# Designing a minibinder against an M35 family metallo-endopeptidase from Burkholderiaceae

Target, M35 family metallo-endopeptidase: MRLRDAAISLIQDRIRGLAAWDQDEQERVKTWFGRSDDTVRHTLMAGLPRLLQVMQELKPENVIRWDEQKQRNITCTVFPDNGITDASVCKPDSHRRIIAIYPHFCTLPDARLSTSCKLKVLIHECTHYIDTFDSNDEVYGFGTGPKYWALEHQDLAIGNADSLACYVSFFDDRVLW

Starting minibinder: DEYLRLTLFPIGSASVTSITTPADSPSFSFSLDGEDFSFSLEDLEKAESDEFGDVRWFKFTSENGRKFLLVVLRVRR

Structure prediction before any mutation:
């Protein structure tokens, strides 16, 4: 639950930034979504409070192993471990708040600025829920991948789970606990 | 049934608190850092706000000049 509390704090910081809408927050939004217009701002203002509520309700029993999904009657097709998938959620089952983890997730550091980490994955998966951002997986990565992609795909970036996760979780190493 | 998830952010502070209340409650109370804050539905109707679907954002200033952001999410069960 320590990662959940960190995610809550990061989301709360972004909510403060969206309300103030000063130069720093506008630049952050432009970095991850390619633009800082009112459309993107308003999408975040709607979705972040919903994401915050999901994080606040999240409990350890919501996190299951990928191979437990069939026993839990998950609606989506369960894909076998491929060595690189970290986690998955099933959008039709969003109300259940289930996050399925794969073995590679367990190898990730808890938090990192410029590489994959458990914190980013947690935020990424929760943006998929239908009642948060209903996000897709258009492009993966931390930093360079989503940033450069967003410059040329501004209409898709706000719906991209890793773009949202980077926006929320981009942090100084000093926020590590 | 419907309920409200309310989050209060004092501006210029890292402090934050959240409460959950029935959607038809006539007033809302928060406790933060040993202080109590209370608002009525009338207070919210007078406040400057923005609405984004089931989410409303209120900005207000108390009588002593303190500024607050209140984010209200309407949740259906």

Everything below about structure and binding was read from computed models of the complex and how favorable their interfaces looked; nothing was measured.

## The face formed by strands 5, 6 and 7

The first candidate combined Val16→Pro, Phe52→Tyr and Leu73→Tyr. In the starting design, the binder's Val16 (strand 2) packed against the target's Gln12, Phe52 (strand 5) lay against the target's His42, Met45 and Ala46, and Leu73 (strand 7) covered the target's Arg50 and Gln53. Incorporating the three substitutions was predicted to reduce affinity sharply, so the starting design remained the best so far. The model gave no trustworthy placement for the new side chains. Proline suits a strand poorly, and the tyrosines put hydroxyls where nonpolar side chains had packed; either could have contributed.

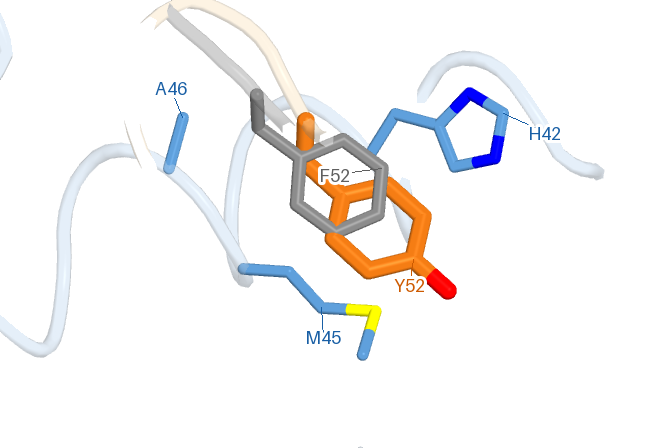
Close-up of the binder's Phe52→Tyr, with the old side chain gray, the new one orange and the target's His42, Met45 and Ala46 blue. Only one of the repeated predictions is pictured each time, with dashes for its possible hydrogen bonds; a bond that most other predictions lack is treated as absent in the text.

The next candidate paired Phe52→Asp with Trp57→Tyr. Trp57, on strand 6, packed on the target's Ile15, Leu18, Ala19, Met45 and Pro49, and its side chain also hydrogen-bonded to the backbone of Met45. Predicted binding under this pair was severely impaired, and neither change was kept. The new contacts could not be read with confidence. A plausible reason is that a charged aspartate replaced an aromatic ring in a largely nonpolar pocket, though the smaller ring at 57 may also have cost something.

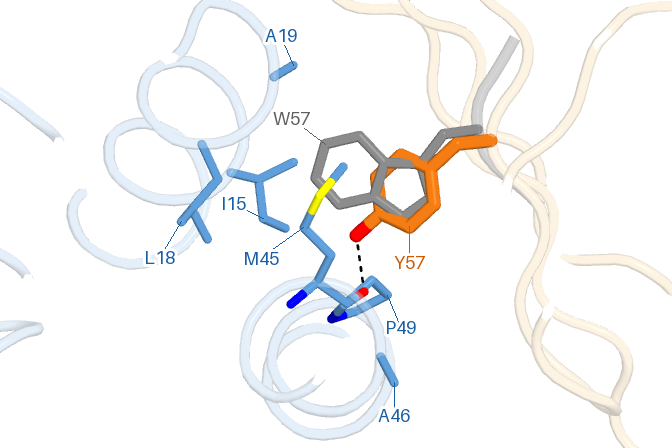
Close-up of the binder's Trp57→Tyr beside the target's Ile15, Leu18, Ala19, Met45, Ala46 and Pro49.

Val55→Tyr and Trp57→Ile came together in the third candidate. Val55, also on strand 6, packed on the target's Ala46 and Pro49, next to the ground covered by Trp57. The pair appeared strongly detrimental to predicted binding, and the starting design was retained. Once more the modelled pose was too uncertain to describe. Isoleucine is smaller than tryptophan and cannot make its side-chain hydrogen bond, while tyrosine is much bulkier than valine; the two effects cannot be separated.

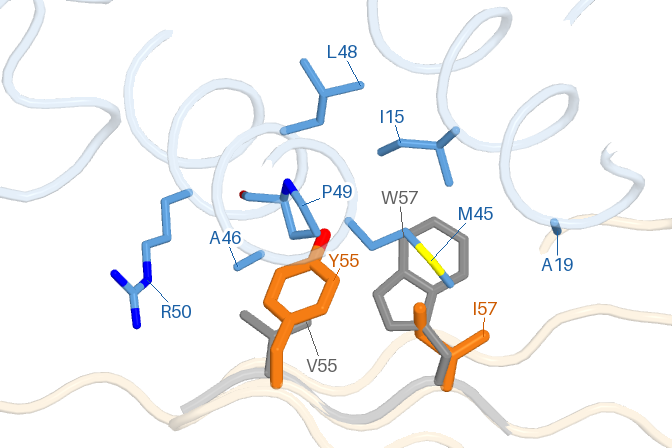
Close-up of the binder's Val55→Tyr and Trp57→Ile, laid onto the earlier design's pose, near the target's Ile15, Ala19, Met45, Ala46, Leu48, Pro49 and Arg50.

## The Arg50 contact and its neighbors

The next candidate carried Thr20→Ser, Asp54→Asn and Ser62→Asp. Asp54, in a loop, formed a salt bridge with the target's Arg50; Thr20 and Ser62 had no steady contact with the target. Against the target, the triple variant was predicted to perform better than the best design so far, and all three substitutions were carried forward. Asn54 kept a hydrogen bond to Arg50 without the charge pairing, while the binder's Tyr3 gained one to the target's Gln53. That extra bond may have helped, but the contacts do not show which substitution was responsible.

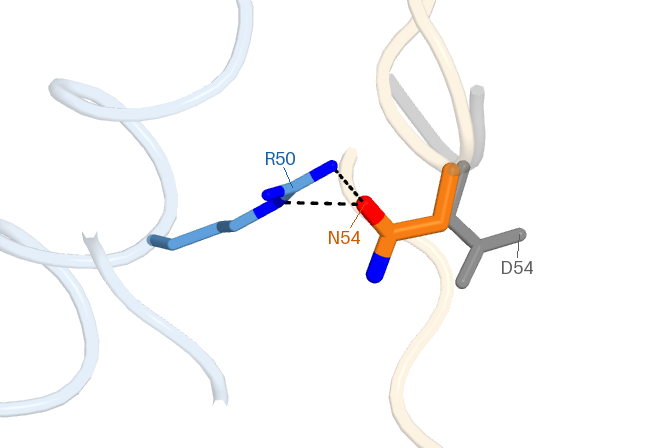
Close-up of the binder's Asp54→Asn at the target's Arg50.

On that new background came Leu6→Ile, Ser25→Asn and Phe52→Asp. Neither Leu6 nor Ser25 touched the target steadily, whereas Phe52 still packed on the target's His42, Met45 and Ala46. Versus the best design so far, this candidate was predicted to bind far worse, and it was dropped. Its pose was unreliable. With the other two positions away from the contact surface, the charge placed at 52 is the likeliest cause, though it was not tested alone.

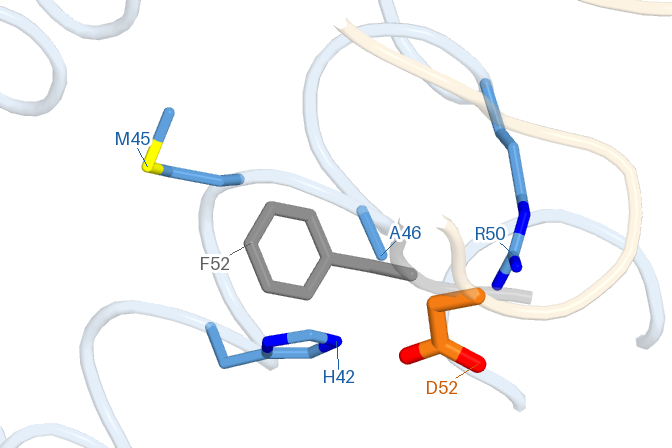
Close-up of the binder's Phe52→Asp near the target's His42, Met45, Ala46 and Arg50.

Ser18→Leu, Val55→Leu and Leu73→Thr followed. Ser18, on strand 2, hydrogen-bonded to the target's Gln56; Val55 packed on Ala46 and Pro49, and Leu73 on Arg50 and Gln53. Incorporating this set was expected to reduce affinity greatly, so none of it was kept. No dependable new contacts emerged. Leucine at 18 cannot make the side-chain hydrogen bond that serine can, and threonine at 73 offers less nonpolar surface than leucine, so both are reasonable suspects.

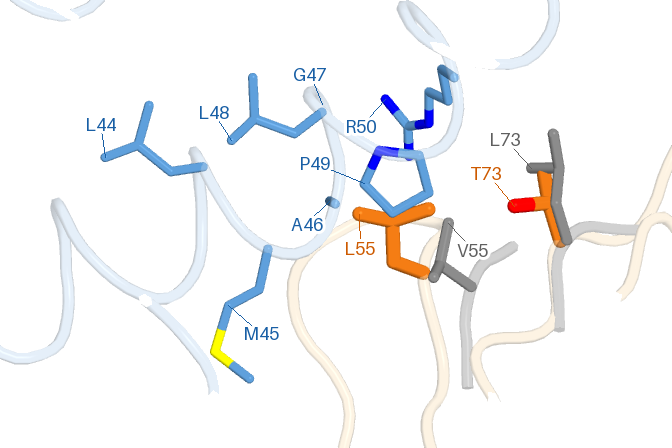
Close-up of the binder's Val55→Leu and Leu73→Thr, laid onto the earlier design's pose, near the target's Leu44 to Arg50.

## Position 59 and the first two strands

The following candidate joined Thr17→Val to Lys59→Tyr. Thr17 made no steady contact; Lys59, on strand 6, packed on the target's Ala19 and hydrogen-bonded to its backbone. Predicted binding under the pair was improved, and both substitutions were adopted. Tyr59 gave up the lysine's contacts and only grazed the target's Met45. Elsewhere, the binder's Val75 came to pack on Gln53, Leu69 lost its packing on Ala19, and the binder's Arg77 no longer sat near the target's like-charged Arg97. Easing that repulsion may have helped, but the overall gain is not clearly explained.

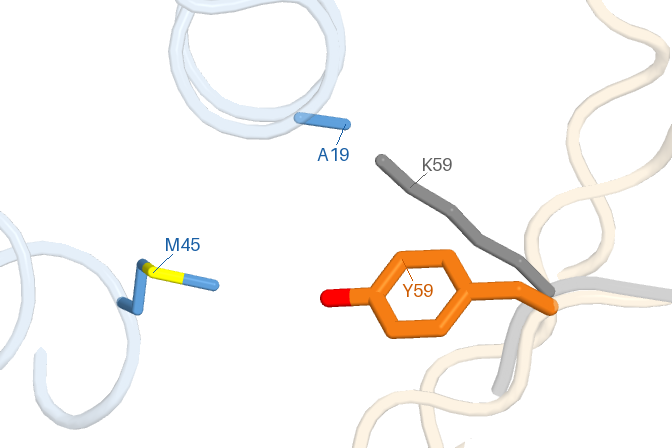
Close-up of the binder's Lys59→Tyr near the target's Ala19 and Met45.

Arg5→His, Val55→Lys and Arg77→Lys were tried next. Arg5, on strand 1, packed on the target's Gln53 and hydrogen-bonded to Gln56; Val55 retained its contact with Ala46 and Pro49, and Arg77 had no steady contact. The set appeared highly detrimental to predicted binding and was not carried forward. The model offered no settled pose. A charged lysine replacing valine against Ala46 and Pro49 is a likely problem, but losing Arg5 could also have mattered.

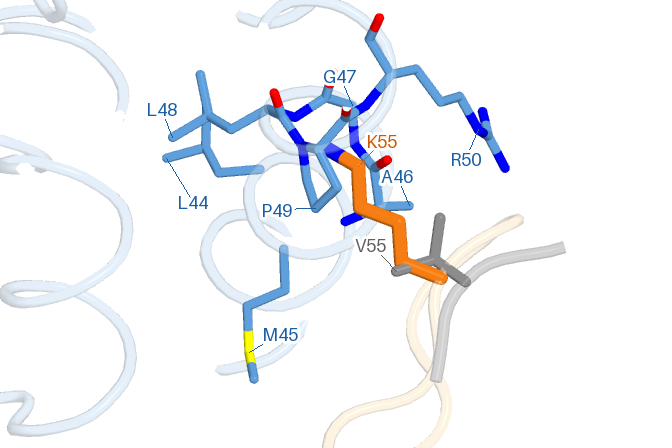
Close-up of the binder's Val55→Lys, laid onto the earlier design's pose, near the target's Leu44 to Arg50.

Arg5→Met, Phe9→Leu and Val16→Ile then changed three contacting residues at once. Phe9, on strand 1, packed on the target's Gln12, Ile15 and Arg16; Val16 packed on Gln12. Against the target, this candidate was predicted to perform far worse than the best design so far, which stood unchanged. Met5 made only a slight contact with Leu52, Leu9 no longer reached Gln12, and Ile16 kept its packing there. Hydrogen bonds from the binder's Tyr3, Ser15 and Ser18 also vanished. The broad loss of polar contacts probably explains much of the drop, without singling out one substitution.

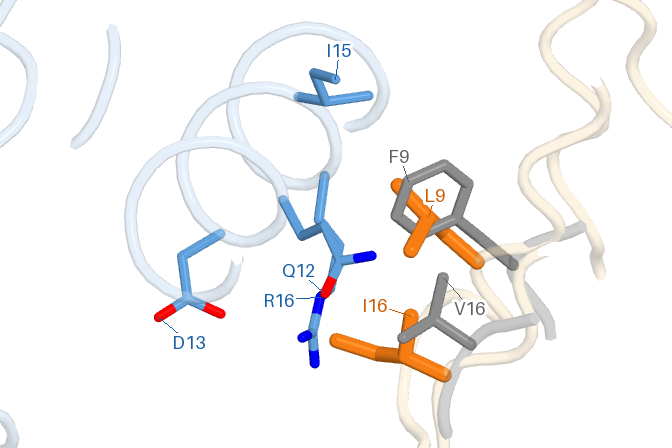
Close-up of the binder's Phe9→Leu and Val16→Ile near the target's Gln12, Asp13, Ile15 and Arg16.

The next candidate combined Asn54→Asp, Trp57→Pro and Leu69→Tyr. Asn54 hydrogen-bonded to the target's Arg50, Trp57 held its broad contact and its bond to the Met45 backbone, and Leu69 (strand 7) lightly touched Ile15 and Ala19. Versus the best design so far, it was predicted to bind worse, and it was set aside. Asp54 restored the salt bridge and Tyr69 packed on the target's Ala19 and Ala20, but Pro57 reached only Met45. Proline's small, nonaromatic side chain probably left too much of the tryptophan's surface unfilled.

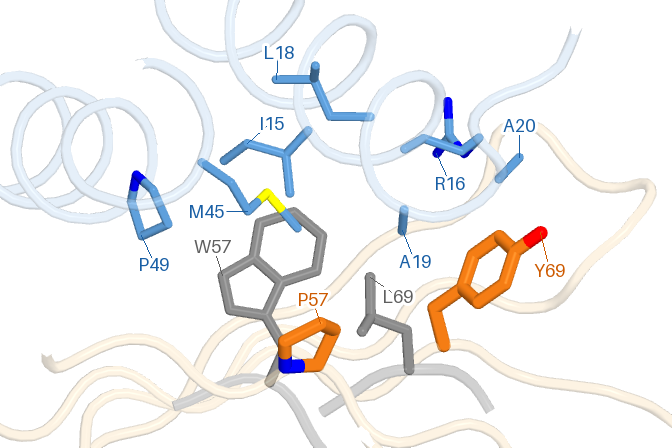
Close-up of the binder's Trp57→Pro and Leu69→Tyr near the target's Ile15, Arg16, Leu18, Ala19, Ala20, Met45 and Pro49.

## The loop facing Arg16

Pro10→Tyr, Ile11→Leu and Asp50→Glu came next. Pro10 and Ile11, at the end of strand 1 and the start of the loop, had no steady contact; Asp50, on strand 5, just touched the target's Met45. Incorporating the three was predicted to boost affinity, and all were kept. Tyr10 gained a hydrogen bond from its backbone to the target's Arg16, Leu11 lightly touched Arg16, and Glu50 lightly touched His42 and Met45. The added backbone bond is a plausible contributor, since proline has no backbone N–H to offer, but the substitutions were not separated.

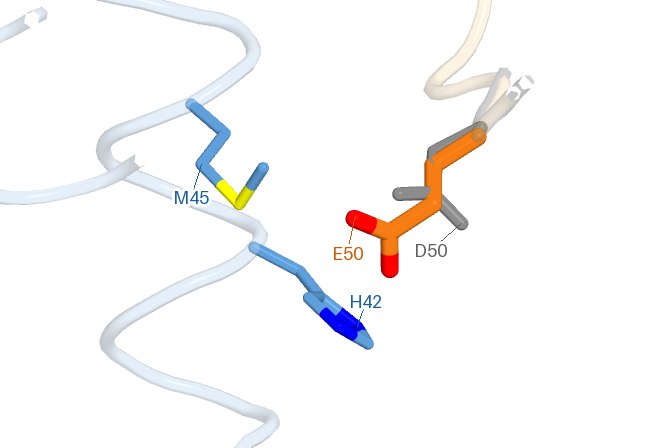
Close-up of the binder's Asp50→Glu near the target's His42 and Met45.

Ala14→Lys was then paired with Ser25→Thr. Ala14, in the loop, used its backbone to hydrogen-bond with the target's Arg16, while Ser25 had no steady contact. Predicted binding was preserved at about the same level, so the pair was not adopted. Lys14 kept the backbone bond and added a salt bridge with the target's Asp13. Opposite charges explain the new contact, but it brought no clear predicted gain.

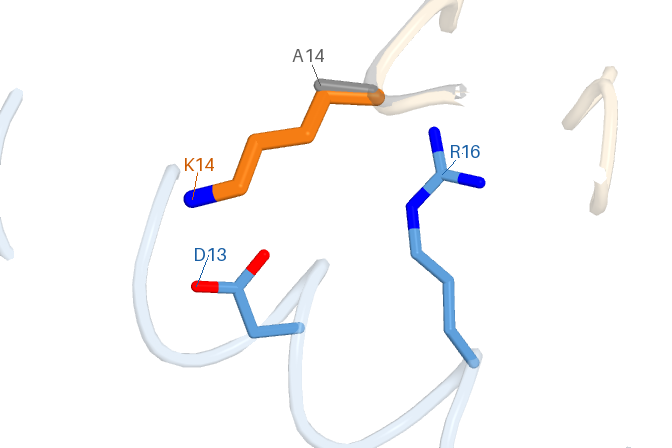
Close-up of the binder's Ala14→Lys near the target's Asp13 and Arg16.

The following candidate carried Ser15→Gly, Ser27→Ile and Ser29→Asn. Ser15 also hydrogen-bonded to the target's Arg16 through its backbone; the two strand 3 serines had no steady contact. The set appeared essentially inconsequential for predicted binding, and the best design so far stayed in place. Gly15 kept the same bond, and the strand 3 replacements still made no steady contact. This fits an interaction that does not depend on the serine side chain.

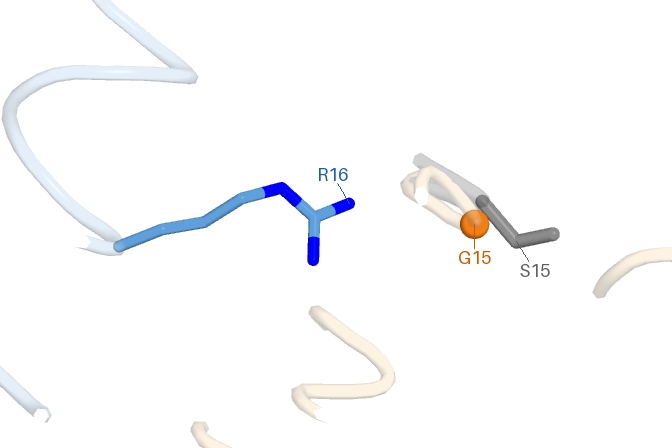
Close-up of the binder's Ser15→Gly near the target's Arg16.

## The aromatic anchors and strand 1

Trp57→Tyr, Leu69→Val and Leu73→Trp were combined next. Trp57 and Leu73 still made their packing contacts, and Leu69 only grazed the target's Ile15 and Ala19. Against the target, the trio was predicted to perform far worse than the best design so far, and it was rejected. The new arrangement could not be resolved. Side-chain size changed at all three positions, which may have upset the packing, but no single culprit can be named.

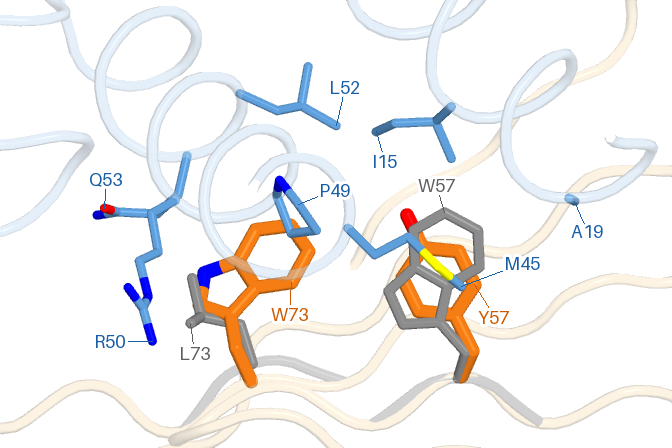
Close-up of the binder's Trp57→Tyr and Leu73→Trp, laid onto the earlier design's pose, near the target's Ile15, Ala19, Met45, Pro49, Arg50, Leu52 and Gln53.

Tyr3→Phe, Ser15→Gln and Phe52→Lys followed. By now Tyr3, on strand 1, hydrogen-bonded to the target's Gln53 and Glu57; Ser15 kept its backbone bond to Arg16, and Phe52 its packing on His42, Met45 and Ala46. Versus the best design so far, this candidate was predicted to bind much worse, and nothing was carried forward. The pose was again unreliable. A positive charge in place of the ring at 52 is a likely cause, although phenylalanine at 3 also lacks the hydroxyl needed for tyrosine's side-chain hydrogen bonds.

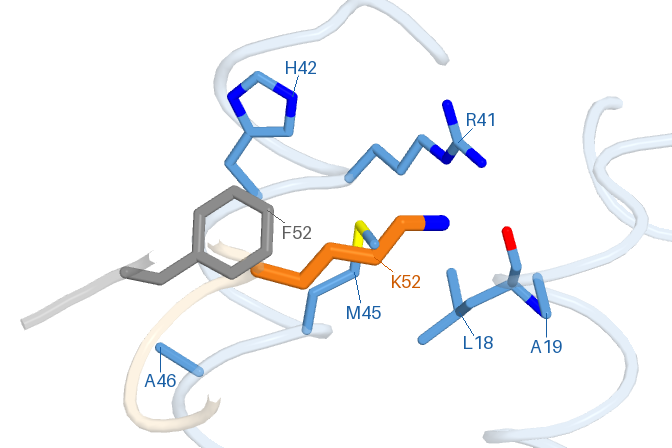
Close-up of the binder's Phe52→Lys, laid onto the earlier design's pose, near the target's Leu18, Ala19, Arg41, His42, Met45 and Ala46.

Another candidate brought together Tyr3→Thr, Phe9→Met and Glu50→Gly. Tyr3 held its two hydrogen bonds, Phe9 packed on the target's Gln12, Ile15 and Arg16, and Glu50 lightly touched His42 and Met45. Incorporating these substitutions was predicted to reduce affinity markedly, and the previous best was kept. Thr3 and Gly50 lost steady contact, while Met9 still packed on the same three residues. Leu11, Tyr59 and Leu69 gained packing, yet this did not compensate. Loss of the Tyr3 hydrogen bonds is a reasonable explanation, though not an isolated one.

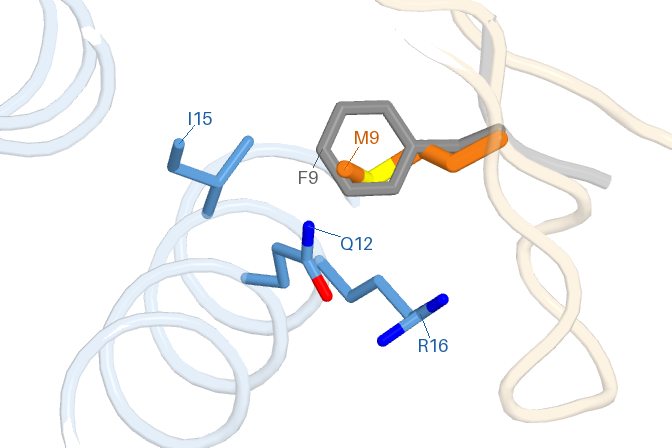
Close-up of the binder's Phe9→Met near the target's Gln12, Ile15 and Arg16.

## The resulting design

The overall best was the design that had taken up Pro10→Tyr, Ile11→Leu and Asp50→Glu, on top of Thr17→Val, Thr20→Ser, Asp54→Asn, Lys59→Tyr and Ser62→Asp. It was predicted to bind far better than the starting design.

Final minibinder: DEYLRLTLFYLGSASVVSISTPADSPSFSFSLDGEDFSFSLEDLEKAESEEFGNVRWFYFTDENGRKFLLVVLRVRR

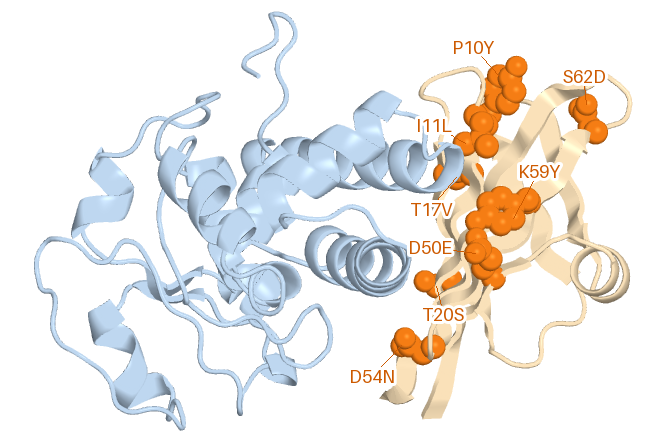
The whole final complex, with the target pale blue, the binder pale orange and the side chains that differ from the start shown as orange spheres.

## What this target wants from a binder

The predictions favor a nonpolar core built on the binder's Phe52, Val55 and Trp57, set against the target's Ile15, Leu18, Ala19, Met45, Ala46 and Pro49, with His42 at its side. Position 52 should stay phenylalanine: tyrosine, aspartate and lysine all appeared in much weaker candidates, with the case against aspartate the clearest. Position 57 favors tryptophan, whose size and side-chain hydrogen bond were not matched by tyrosine, isoleucine or proline. Position 55 favors compact valine over tyrosine, leucine or lysine, and position 73 favors leucine over tyrosine, threonine or tryptophan, though these were always tested in combination.

Around that core, the predictions favor polar partners: Tyr3 for the target's Gln53 and Glu57, Arg5 for Gln53 and Gln56, and Ser18 for Gln56. Phe9 is the safer choice against Gln12, Ile15 and Arg16, although methionine kept those contacts. At 54, asparagine is modestly favored over aspartate, and tyrosine is acceptable at 59; neither effect was isolated.

The loop at 13 to 15 should keep its backbone within reach of the target's Arg16. Its side chains look more forgiving, since lysine at 14 and glycine at 15 were tolerated. Above all, avoid placing charge at 52 or 55, shrinking Trp57, or giving up several strand 1 and strand 2 polar contacts at once.